# Fitting an antibody to a mixed surface on a cupin

A surface that mixes hydrophobic and charged side chains poses two problems at once. A binder must cover the hydrophobic groups closely, yet offer partners to the charges it pulls away from water. This site, on a cupin type-2 domain-containing protein from the Terrabacteria group, is such a surface.

Target sequence: MPKHLYFLKDYEITDGAAIEARPFYVQDDLVAVLVTMQPHARVPIHAHDHHDEIFDVVRGSGVFFIEDESIEFGPGMTIVAPAGTQHGLWAGDEPWVLRETVHRHVYARKALARAVRKRMRKWGLR

Starting antibody Fv: VH: QVQLQQPGTDLVKPGASVKLSCKASGYTFTDFYMHWVKQRPGQGLEWIGNILPLNDKTNQNEKFKNKATLTVDKSSSTAYMHLSSLTSEDSAVYYCAISDVYISYWGQGTTLTVSS VL: DIVMTQSQKFMSTSVGDRVSVTCKASQNIGRFLAWYQQKPGQSPKALIYSASSRYSGVPDRFTGSGSGTDFTLTISDVQSEDLTEYFCEQAKKNRRTFGGGTKLEIK

Predicted complex (target, then binder):
Amino acid sequence: MPKHLYFLKDYEITDGAAIEARPFYVQDDLVAVLVTMQPHARVPIHAHDHHDEIFDVVRGSGVFFIEDESIEFGPGMTIVAPAGTQHGLWAGDEPWVLRETVHRHVYARKALARAVRKRMRKWGLR
Amino acid sequence: QVQLQQPGTDLVKPGASVKLSCKASGYTFTDFYMHWVKQRPGQGLEWIGNILPLNDKTNQNEKFKNKATLTVDKSSSTAYMHLSSLTSEDSAVYYCAISDVYISYWGQGTTLTVSS
Amino acid sequence: DIVMTQSQKFMSTSVGDRVSVTCKASQNIGRFLAWYQQKPGQSPKALIYSASSRYSGVPDRFTGSGSGTDFTLTISDVQSEDLTEYFCEQAKKNRRTFGGGTKLEIK
Repeated sequence: MPKHLYFLKDYEITDGAAIEARPFYVQDDLVAVLVTMQPHARVPIHAHDHHDEIFDVVRGSGVFFIEDESIEFGPGMTIVAPAGTQHGLWAGDEPWVLRETVHRHVYARKALARAVRKRMRKWGLR
Repeated sequence: QVQLQQPGTDLVKPGASVKLSCKASGYTFTDFYMHWVKQRPGQGLEWIGNILPLNDKTNQNEKFKNKATLTVDKSSSTAYMHLSSLTSEDSAVYYCAISDVYISYWGQGTTLTVSS
Repeated sequence: DIVMTQSQKFMSTSVGDRVSVTCKASQNIGRFLAWYQQKPGQSPKALIYSASSRYSGVPDRFTGSGSGTDFTLTISDVQSEDLTEYFCEQAKKNRRTFGGGTKLEIK
């Protein structure tokens, strides 16, 4: 029987990394990922030329930069970053947990950027 | 430690151009906006623009679009602001500063004097 | 552009007093507001981010408050070194704008 129900808390596993990304659904080109960001962690500004991204907040809040403005992004909000749209994420003083729905190529690119976790620890605001 | 090193002074003649520098260290240069800010003697802070070194994307105050050109050299972690057609109105202290969301570190500023 | 207004250019106060510096935005900027201190001959120093959060090393006598369009920097128990200039800045837009500044002077 295919799995239809997922408990996102099961994917909130961290091992001390500033950013953890745990895929919980992978089918064809669709990937759903639980992203856990520690306080002051950041994802540098970037874009994906060919694929949209959908972000939802599970808990906590942070700053979502998109194009030329910053948005305080918390529970009950959804942001779509269309293909080619510059965006970045900055966690605040508390852990920030997001669901990200992306194309498989976007997910693969993010896996290659694992070194970003170490740089994130250097630049947190206090 | 974050450091933004700027030359202390520069003296130029009217009509000339100047290229002000800001050498960055102690952080990942490509990950933060570099801002330039003008302050005339006894005056407030005037935002000139910024540049993201990762992709050279710039945002500029309309007032400065024909005055200032912002560039970076990623290999030396240095930001530059080229000021053209200098007049006495361009005499000021020019700061570089970095931000993620908020500007958090400032250079010491370069005092530019435009005098005949 | 988002216009940031500090209506008082000068404020008189005394050591030990409580003083409030105001900043108004021309449109709703949420909490994307920062405060800076600038002493004569020096570059600006970051004090407050996100309207009310202090940077590390900033004394707790500095308190930021407000959201939307109206913001206040309050200095309790003013010290002699606090008698200098304060600027606000909006960070809602990547294109930044600063308030005109407020100079605190000895009464």

The prefixes H: and L: mark the antibody's heavy and light chains, each numbered sequentially, and unprefixed residues belong to the target. All structures and binding effects here are computed and would need testing in the laboratory.

The target's strands present hydrophobic V63, F65 and W90 along with acidic E69 and E72, while its loops supply R42, P44, I45 and D68. Initially, the heavy chain covers R42, I45, F65 and W90, and the light chain follows the stretch from D68 to E72. Each candidate is compared with the parent, the best design so far.

## CDR-H3 and the patch around W90

Candidate 1 carries H:I103K, and the modelled interface improves. The isoleucine in CDR-H3 has no stable target contact, and the lysine only grazes R42, a like charge, so its own contacts do not explain the gain.

The surroundings do change. H:D100 takes over the salt bridge to R42 from H:D31, H:Y102 settles against V63, and H:N59 hydrogen-bonds to D68, although H:V101 loses W90. The benefit may therefore come from how the loop sits. This candidate becomes the parent.

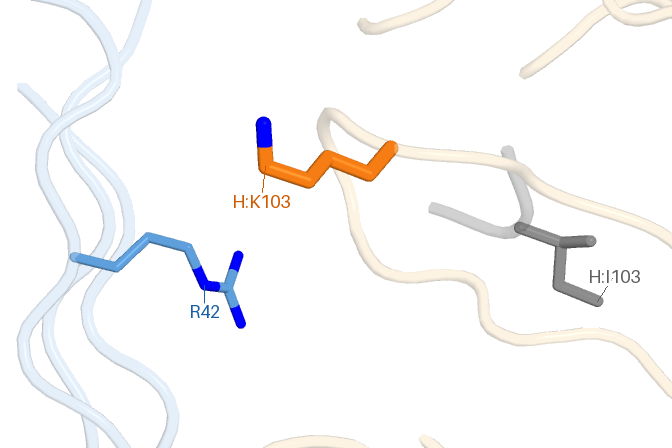
H:I103K near R42, with the old binder laid onto the new pose; old side chains are gray, new ones orange and target residues blue. In every panel, a dashed line is a polar contact in that particular model; the text goes by what most predictions agree on, which may be fewer bonds.

Candidate 2 combines H:Y102D with L:F32M, and the modelled interface deteriorates sharply. The tyrosine lies across V63, W90, A91 and G92, whereas aspartate leaves that patch for a salt bridge with R42. In CDR-L1, methionine keeps the phenylalanine's contacts with V63 and E72 but loses S70 and I71. The links from H:K57 and H:N59 to D68 also disappear. A new ion pair probably cannot repay so much lost packing, though the two edits' costs cannot be separated.

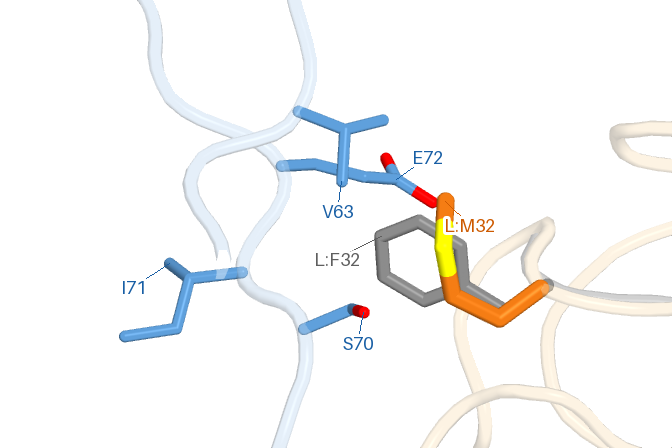
L:F32M beside V63, S70, I71 and E72.

With H:Y102F and L:A91V, candidate 3 improves the modelled interface. Phenylalanine covers the same patch as tyrosine, suggesting that the hydroxyl is dispensable on this largely nonpolar surface. The valine in CDR-L3, like the alanine it replaces, only brushes S70.

Elsewhere, H:V101 regains W90, H:K103 rests against R42, and L:R31 forms a salt bridge with E72, while L:K92 loses its packing against E69. Neither edit can take sole credit, and both pass into the new parent.

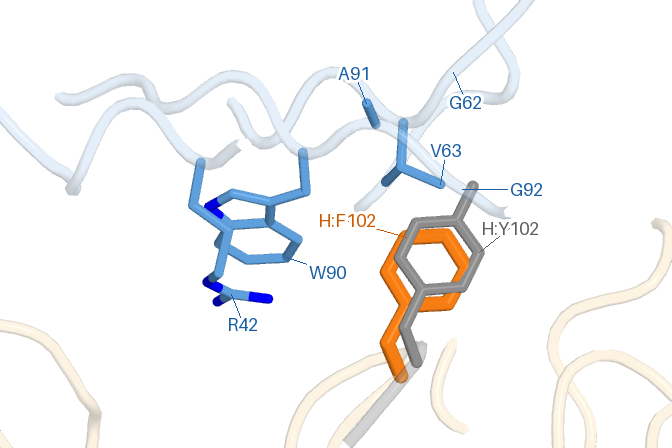
H:Y102F among R42, G62, V63, W90, A91 and G92.

The pairing of H:K57Y and H:F102L in candidate 4 makes the modelled interface deteriorate severely. In CDR-H2, the lysine's salt bridge to D68 gives way to a glancing tyrosine contact with Q86. Leucine holds V63 but no longer reaches W90, A91 or G92. It is hydrophobic, but lacks a ring's broad, flat face. Either loss could matter, and the parent stays.

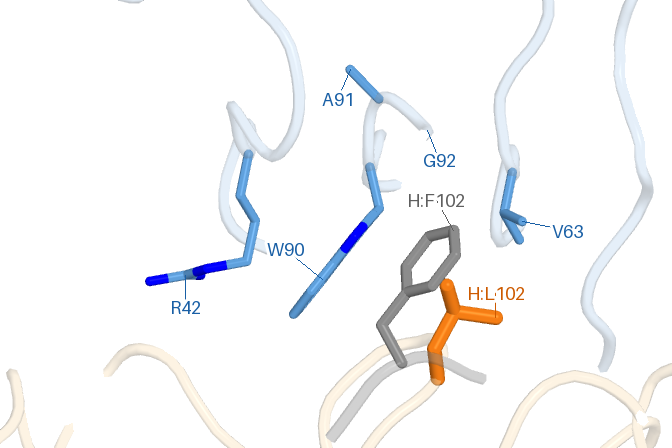
H:F102L with R42, V63, W90, A91 and G92.

Candidate 5 introduces H:L52I and H:F102E, and the modelled interface deteriorates steeply. Isoleucine preserves the CDR-H2 leucine's contact with I45. Glutamate, however, abandons the hydrophobic patch, hydrogen-bonds to the target's H40 and brings its negative charge close to D93. Lost packing and repulsion make it the likelier cause.

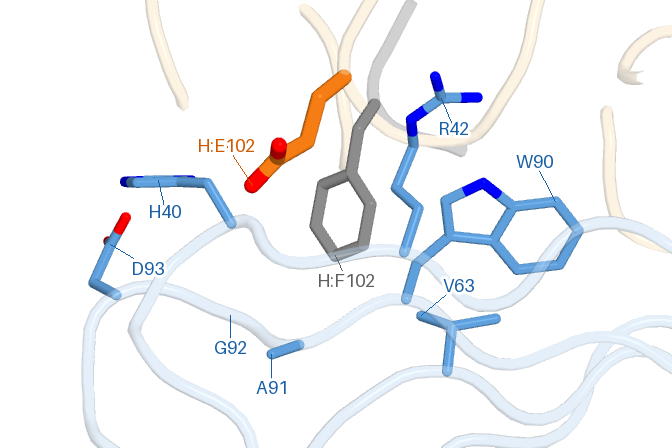
H:F102E amid H40, R42, V63, W90, A91, G92 and D93.

## The heavy chain around R42 and I45

Candidate 6 makes the single edit H:D100Y, which causes a large deterioration in the modelled interface. The CDR-H3 aspartate both pairs with R42 and touches W90, while tyrosine merely lies against R42. H:D31 picks up the salt bridge and H:F32 reaches W90, but H:V101 loses V63 and H:K103 loses R42. These replacement contacts apparently cannot stand in for a compact acid within CDR-H3.

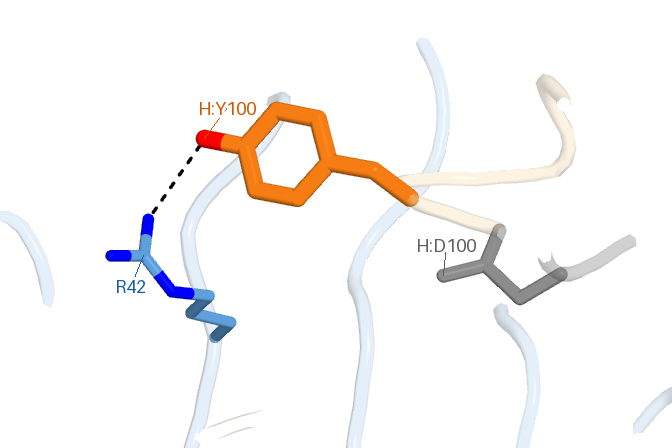
H:D100Y next to R42, with the old binder laid onto the new pose.

After H:F32Y in candidate 7, the modelled interface is essentially unchanged. This CDR-H1 ring still rests on R42, and the added hydroxyl hydrogen-bonds to it. A new hydrogen bond need not be a net gain, since both partners may give up bonds to water to form it. The parent keeps phenylalanine.

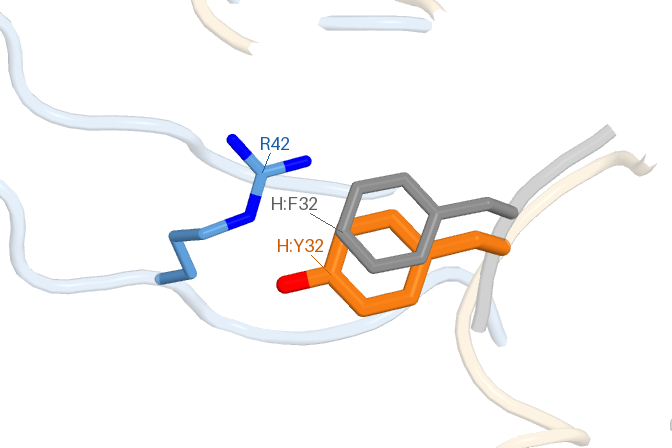
H:F32Y beside R42.

Candidate 8, bearing H:Y33F and H:K103N, also leaves the modelled interface about level. The CDR-H1 ring covers I45 and F65 with or without its hydroxyl. Asparagine trades the lysine's packing against R42 for faint contacts with R42 and R126, and H:N55 gains a hydrogen bond to Q86. Both edits appear tolerated, but neither is carried forward.

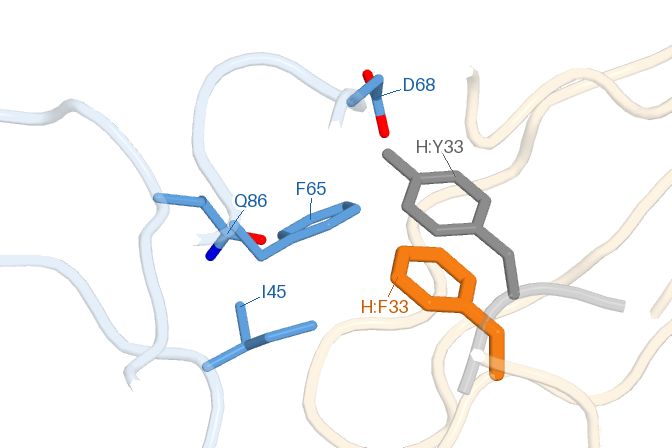
H:Y33F with I45, F65, D68 and Q86.

Candidate 9 brings H:Y33G and H:L52S, and the modelled interface deteriorates greatly. Tyrosine and leucine together cover I45, with the ring extending to F65, but neither small replacement keeps a stable target contact. H:D31 also slips off P44. Compared with candidate 8, this suggests that nonpolar bulk is what the patch needs, although the share of each position is unresolved.

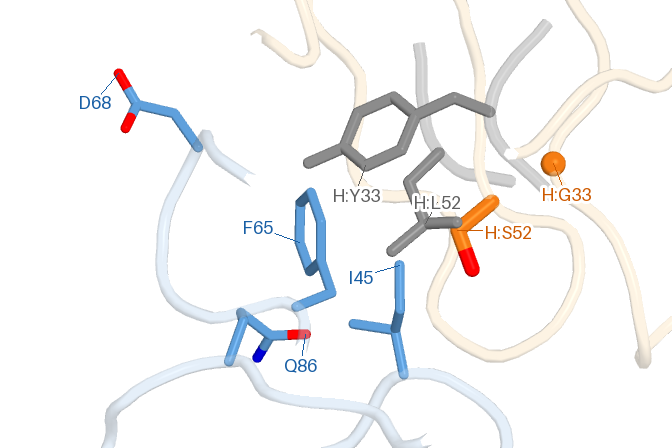
H:Y33G and H:L52S facing I45, F65, D68 and Q86.

When candidate 10 joins H:D31N to H:F102L, the modelled interface deteriorates sharply. In CDR-H1, asparagine keeps the aspartate's contact with P44 but removes its charge. Leucine now touches W90 and misses V63, A91 and G92, while H:L52 loses I45. Together with candidate 4, this suggests that leucine can reach either V63 or W90 but struggles to span them. An effect of H:D31N cannot be excluded.

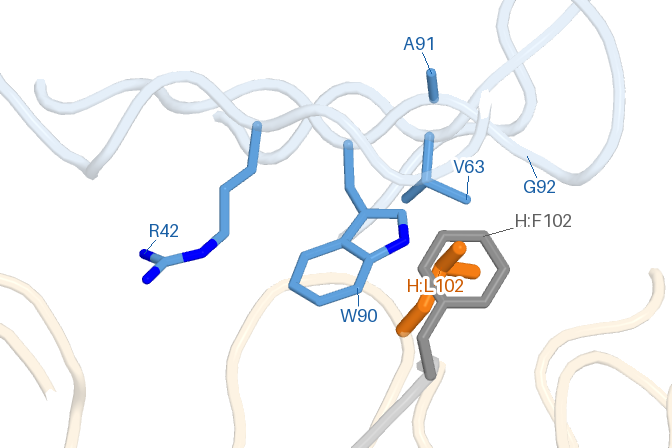
H:F102L alongside R42, V63, W90, A91 and G92.

## CDR-L1 and the CDR-H3 contacts

Candidate 11 carries L:R31F and L:F32G; the modelled interface deteriorates severely, and the complex cannot be placed with confidence. In the parent, L:R31 pairs with E72 and L:F32 lies over V63, S70, I71 and E72. Removing both the charge and that ring plausibly undermines the light chain's hold, but the uncertain structure says nothing reliable about new contacts.

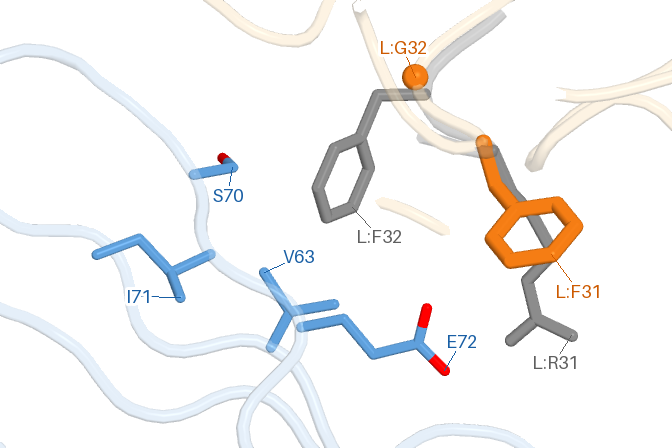
L:F32G and L:R31F near V63, S70, I71 and E72, with the variant laid onto the earlier design's pose.

For candidate 12, H:D100Y plus L:R31H, the modelled interface deteriorates heavily. Tyrosine lies against R42 and this time hydrogen-bonds to it, while histidine touches and hydrogen-bonds to E72. Each edit thus exchanges a salt bridge for a hydrogen bond. H:V101 also loses V63, and H:F102 loses W90. Because H:D100Y is very costly alone, this result says little about the histidine.

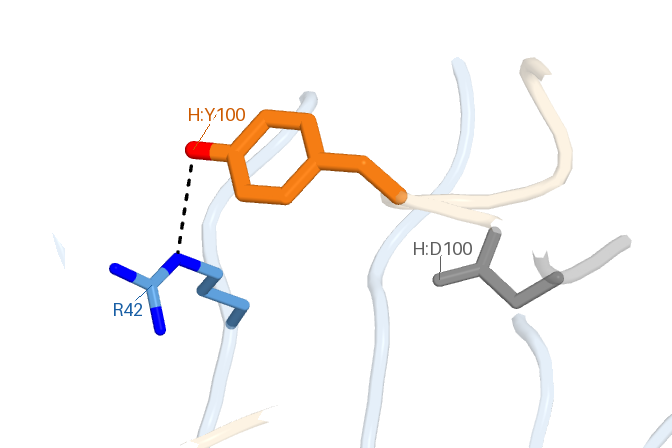
H:D100Y beside R42, with the old binder laid onto the new pose.

H:D31M and H:F102W make up candidate 13, whose modelled interface deteriorates greatly. Methionine still touches P44. Tryptophan keeps the phenylalanine's contacts with V63, W90, A91 and G92 and adds a hydrogen bond to the W90 backbone. H:K103 loses R42, but the contacts do not explain so large a decline. The bigger ring may fit awkwardly, or the negative charge of H:D31 may matter near R42.

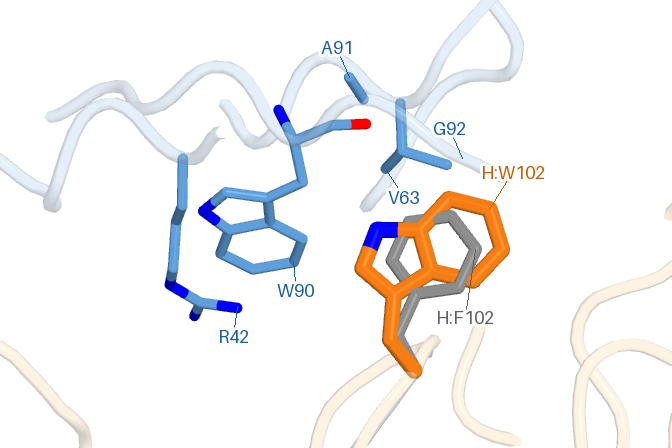
H:F102W among R42, V63, W90, A91 and G92.

## Charge at the CDR-H3 contact with R42

Candidate 14 has H:D100S alone, and the modelled interface deteriorates steeply. Serine retains the contact with W90 but cannot form the salt bridge to R42. As with tyrosine, H:D31 takes over that pairing and H:K103 loses R42. Since a small and a large neutral side chain both fare poorly, the missing charge is the likely common cause.

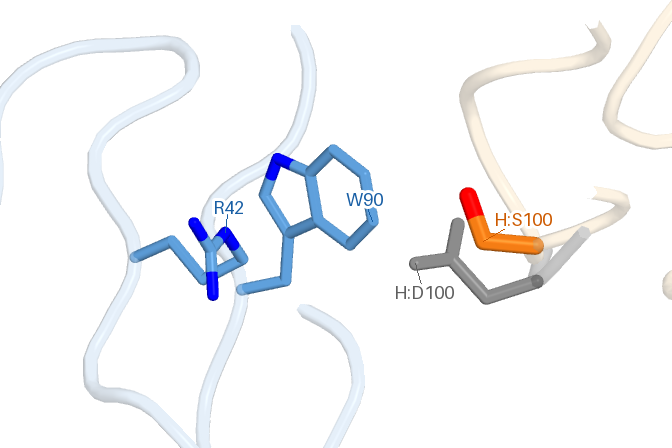
H:D100S with R42 and W90.

Reversing a charge with H:K103E in candidate 15 makes no appreciable difference to the modelled interface. Where lysine rests against R42, glutamate only skims it and forms no salt bridge. Opposite charges nearby do not guarantee a pair. This position seems to accept varied polar residues, so the gain in candidate 1 may owe more to removing isoleucine than to adding positive charge. The parent retains lysine.

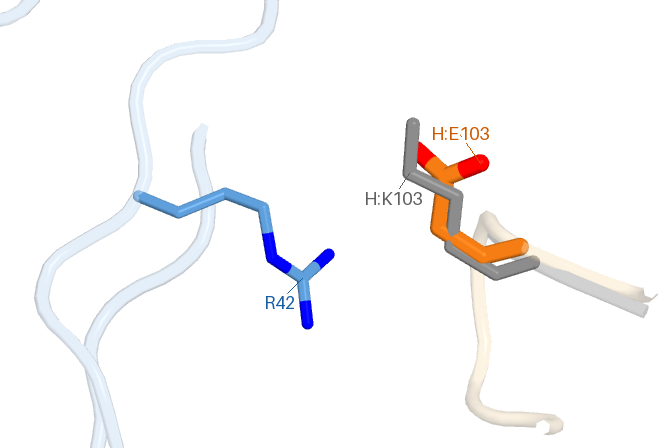
H:K103E near R42.

Candidate 16 lengthens an acid with H:D100E, and the modelled interface deteriorates, though less than with serine or tyrosine. Glutamate preserves the R42 salt bridge but loses the contact with W90, and H:F102 comes away from W90, A91 and G92. The extra methylene probably forces the loop to shift to keep the charges paired. Length appears to matter here as well as charge.

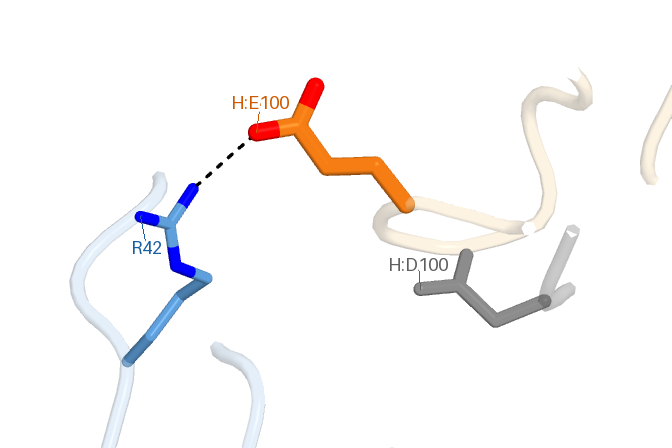
H:D100E next to R42, with the old binder laid onto the new pose.

## What this target wants

The best design is candidate 3, which carries H:I103K, H:Y102F and L:A91V. Its modelled interface is greatly improved over the start and is predicted with confidence.

Final antibody Fv: VH: QVQLQQPGTDLVKPGASVKLSCKASGYTFTDFYMHWVKQRPGQGLEWIGNILPLNDKTNQNEKFKNKATLTVDKSSSTAYMHLSSLTSEDSAVYYCAISDVFKSYWGQGTTLTVSS VL: DIVMTQSQKFMSTSVGDRVSVTCKASQNIGRFLAWYQQKPGQSPKALIYSASSRYSGVPDRFTGSGSGTDFTLTISDVQSEDLTEYFCEQVKKNRRTFGGGTKLEIK

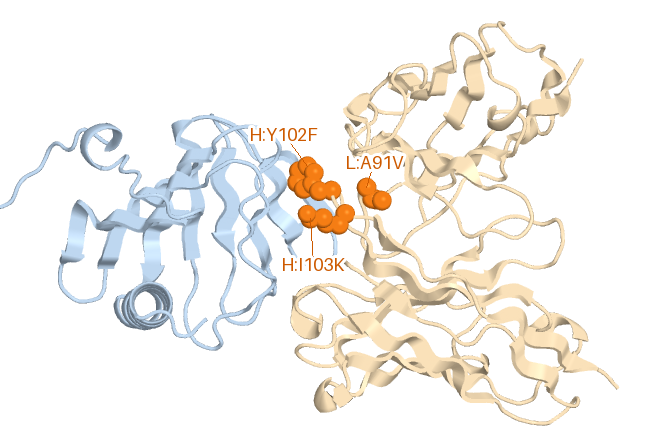
The whole final complex, with the target pale blue, the binder pale orange and side chains that differ from the start as orange spheres.

The predictions most clearly favor aspartate at H:100, short enough to pair with R42 while CDR-H3 stays against W90. They also favor a phenyl-sized ring at H:102, spanning V63, W90, A91 and G92 beside H:V101. A polar residue suits H:103, with no evident preference for its charge, and either phenylalanine or tyrosine serves at H:32.

Paired edits give less certain support for an aromatic ring at H:33, hydrophobic bulk at H:52 over I45, and phenylalanine at L:32 along the S70 to E72 strand. The favored design also keeps H:D31 beside P44 and meets the target's acids with positive charges: H:K57 at D68, L:K93 at E69 and L:R31 at E72. Backbone hydrogen bonds from L:K92 to S70 and L:N94 to D68 complete the interface, though their importance is untested.

The predictions discourage neutralizing or lengthening H:D100, placing an acid over the W90 patch near D93, and shrinking the side chains that cover hydrophobic surface. Here, an added hydrogen bond or salt bridge is not expected to make up for lost packing.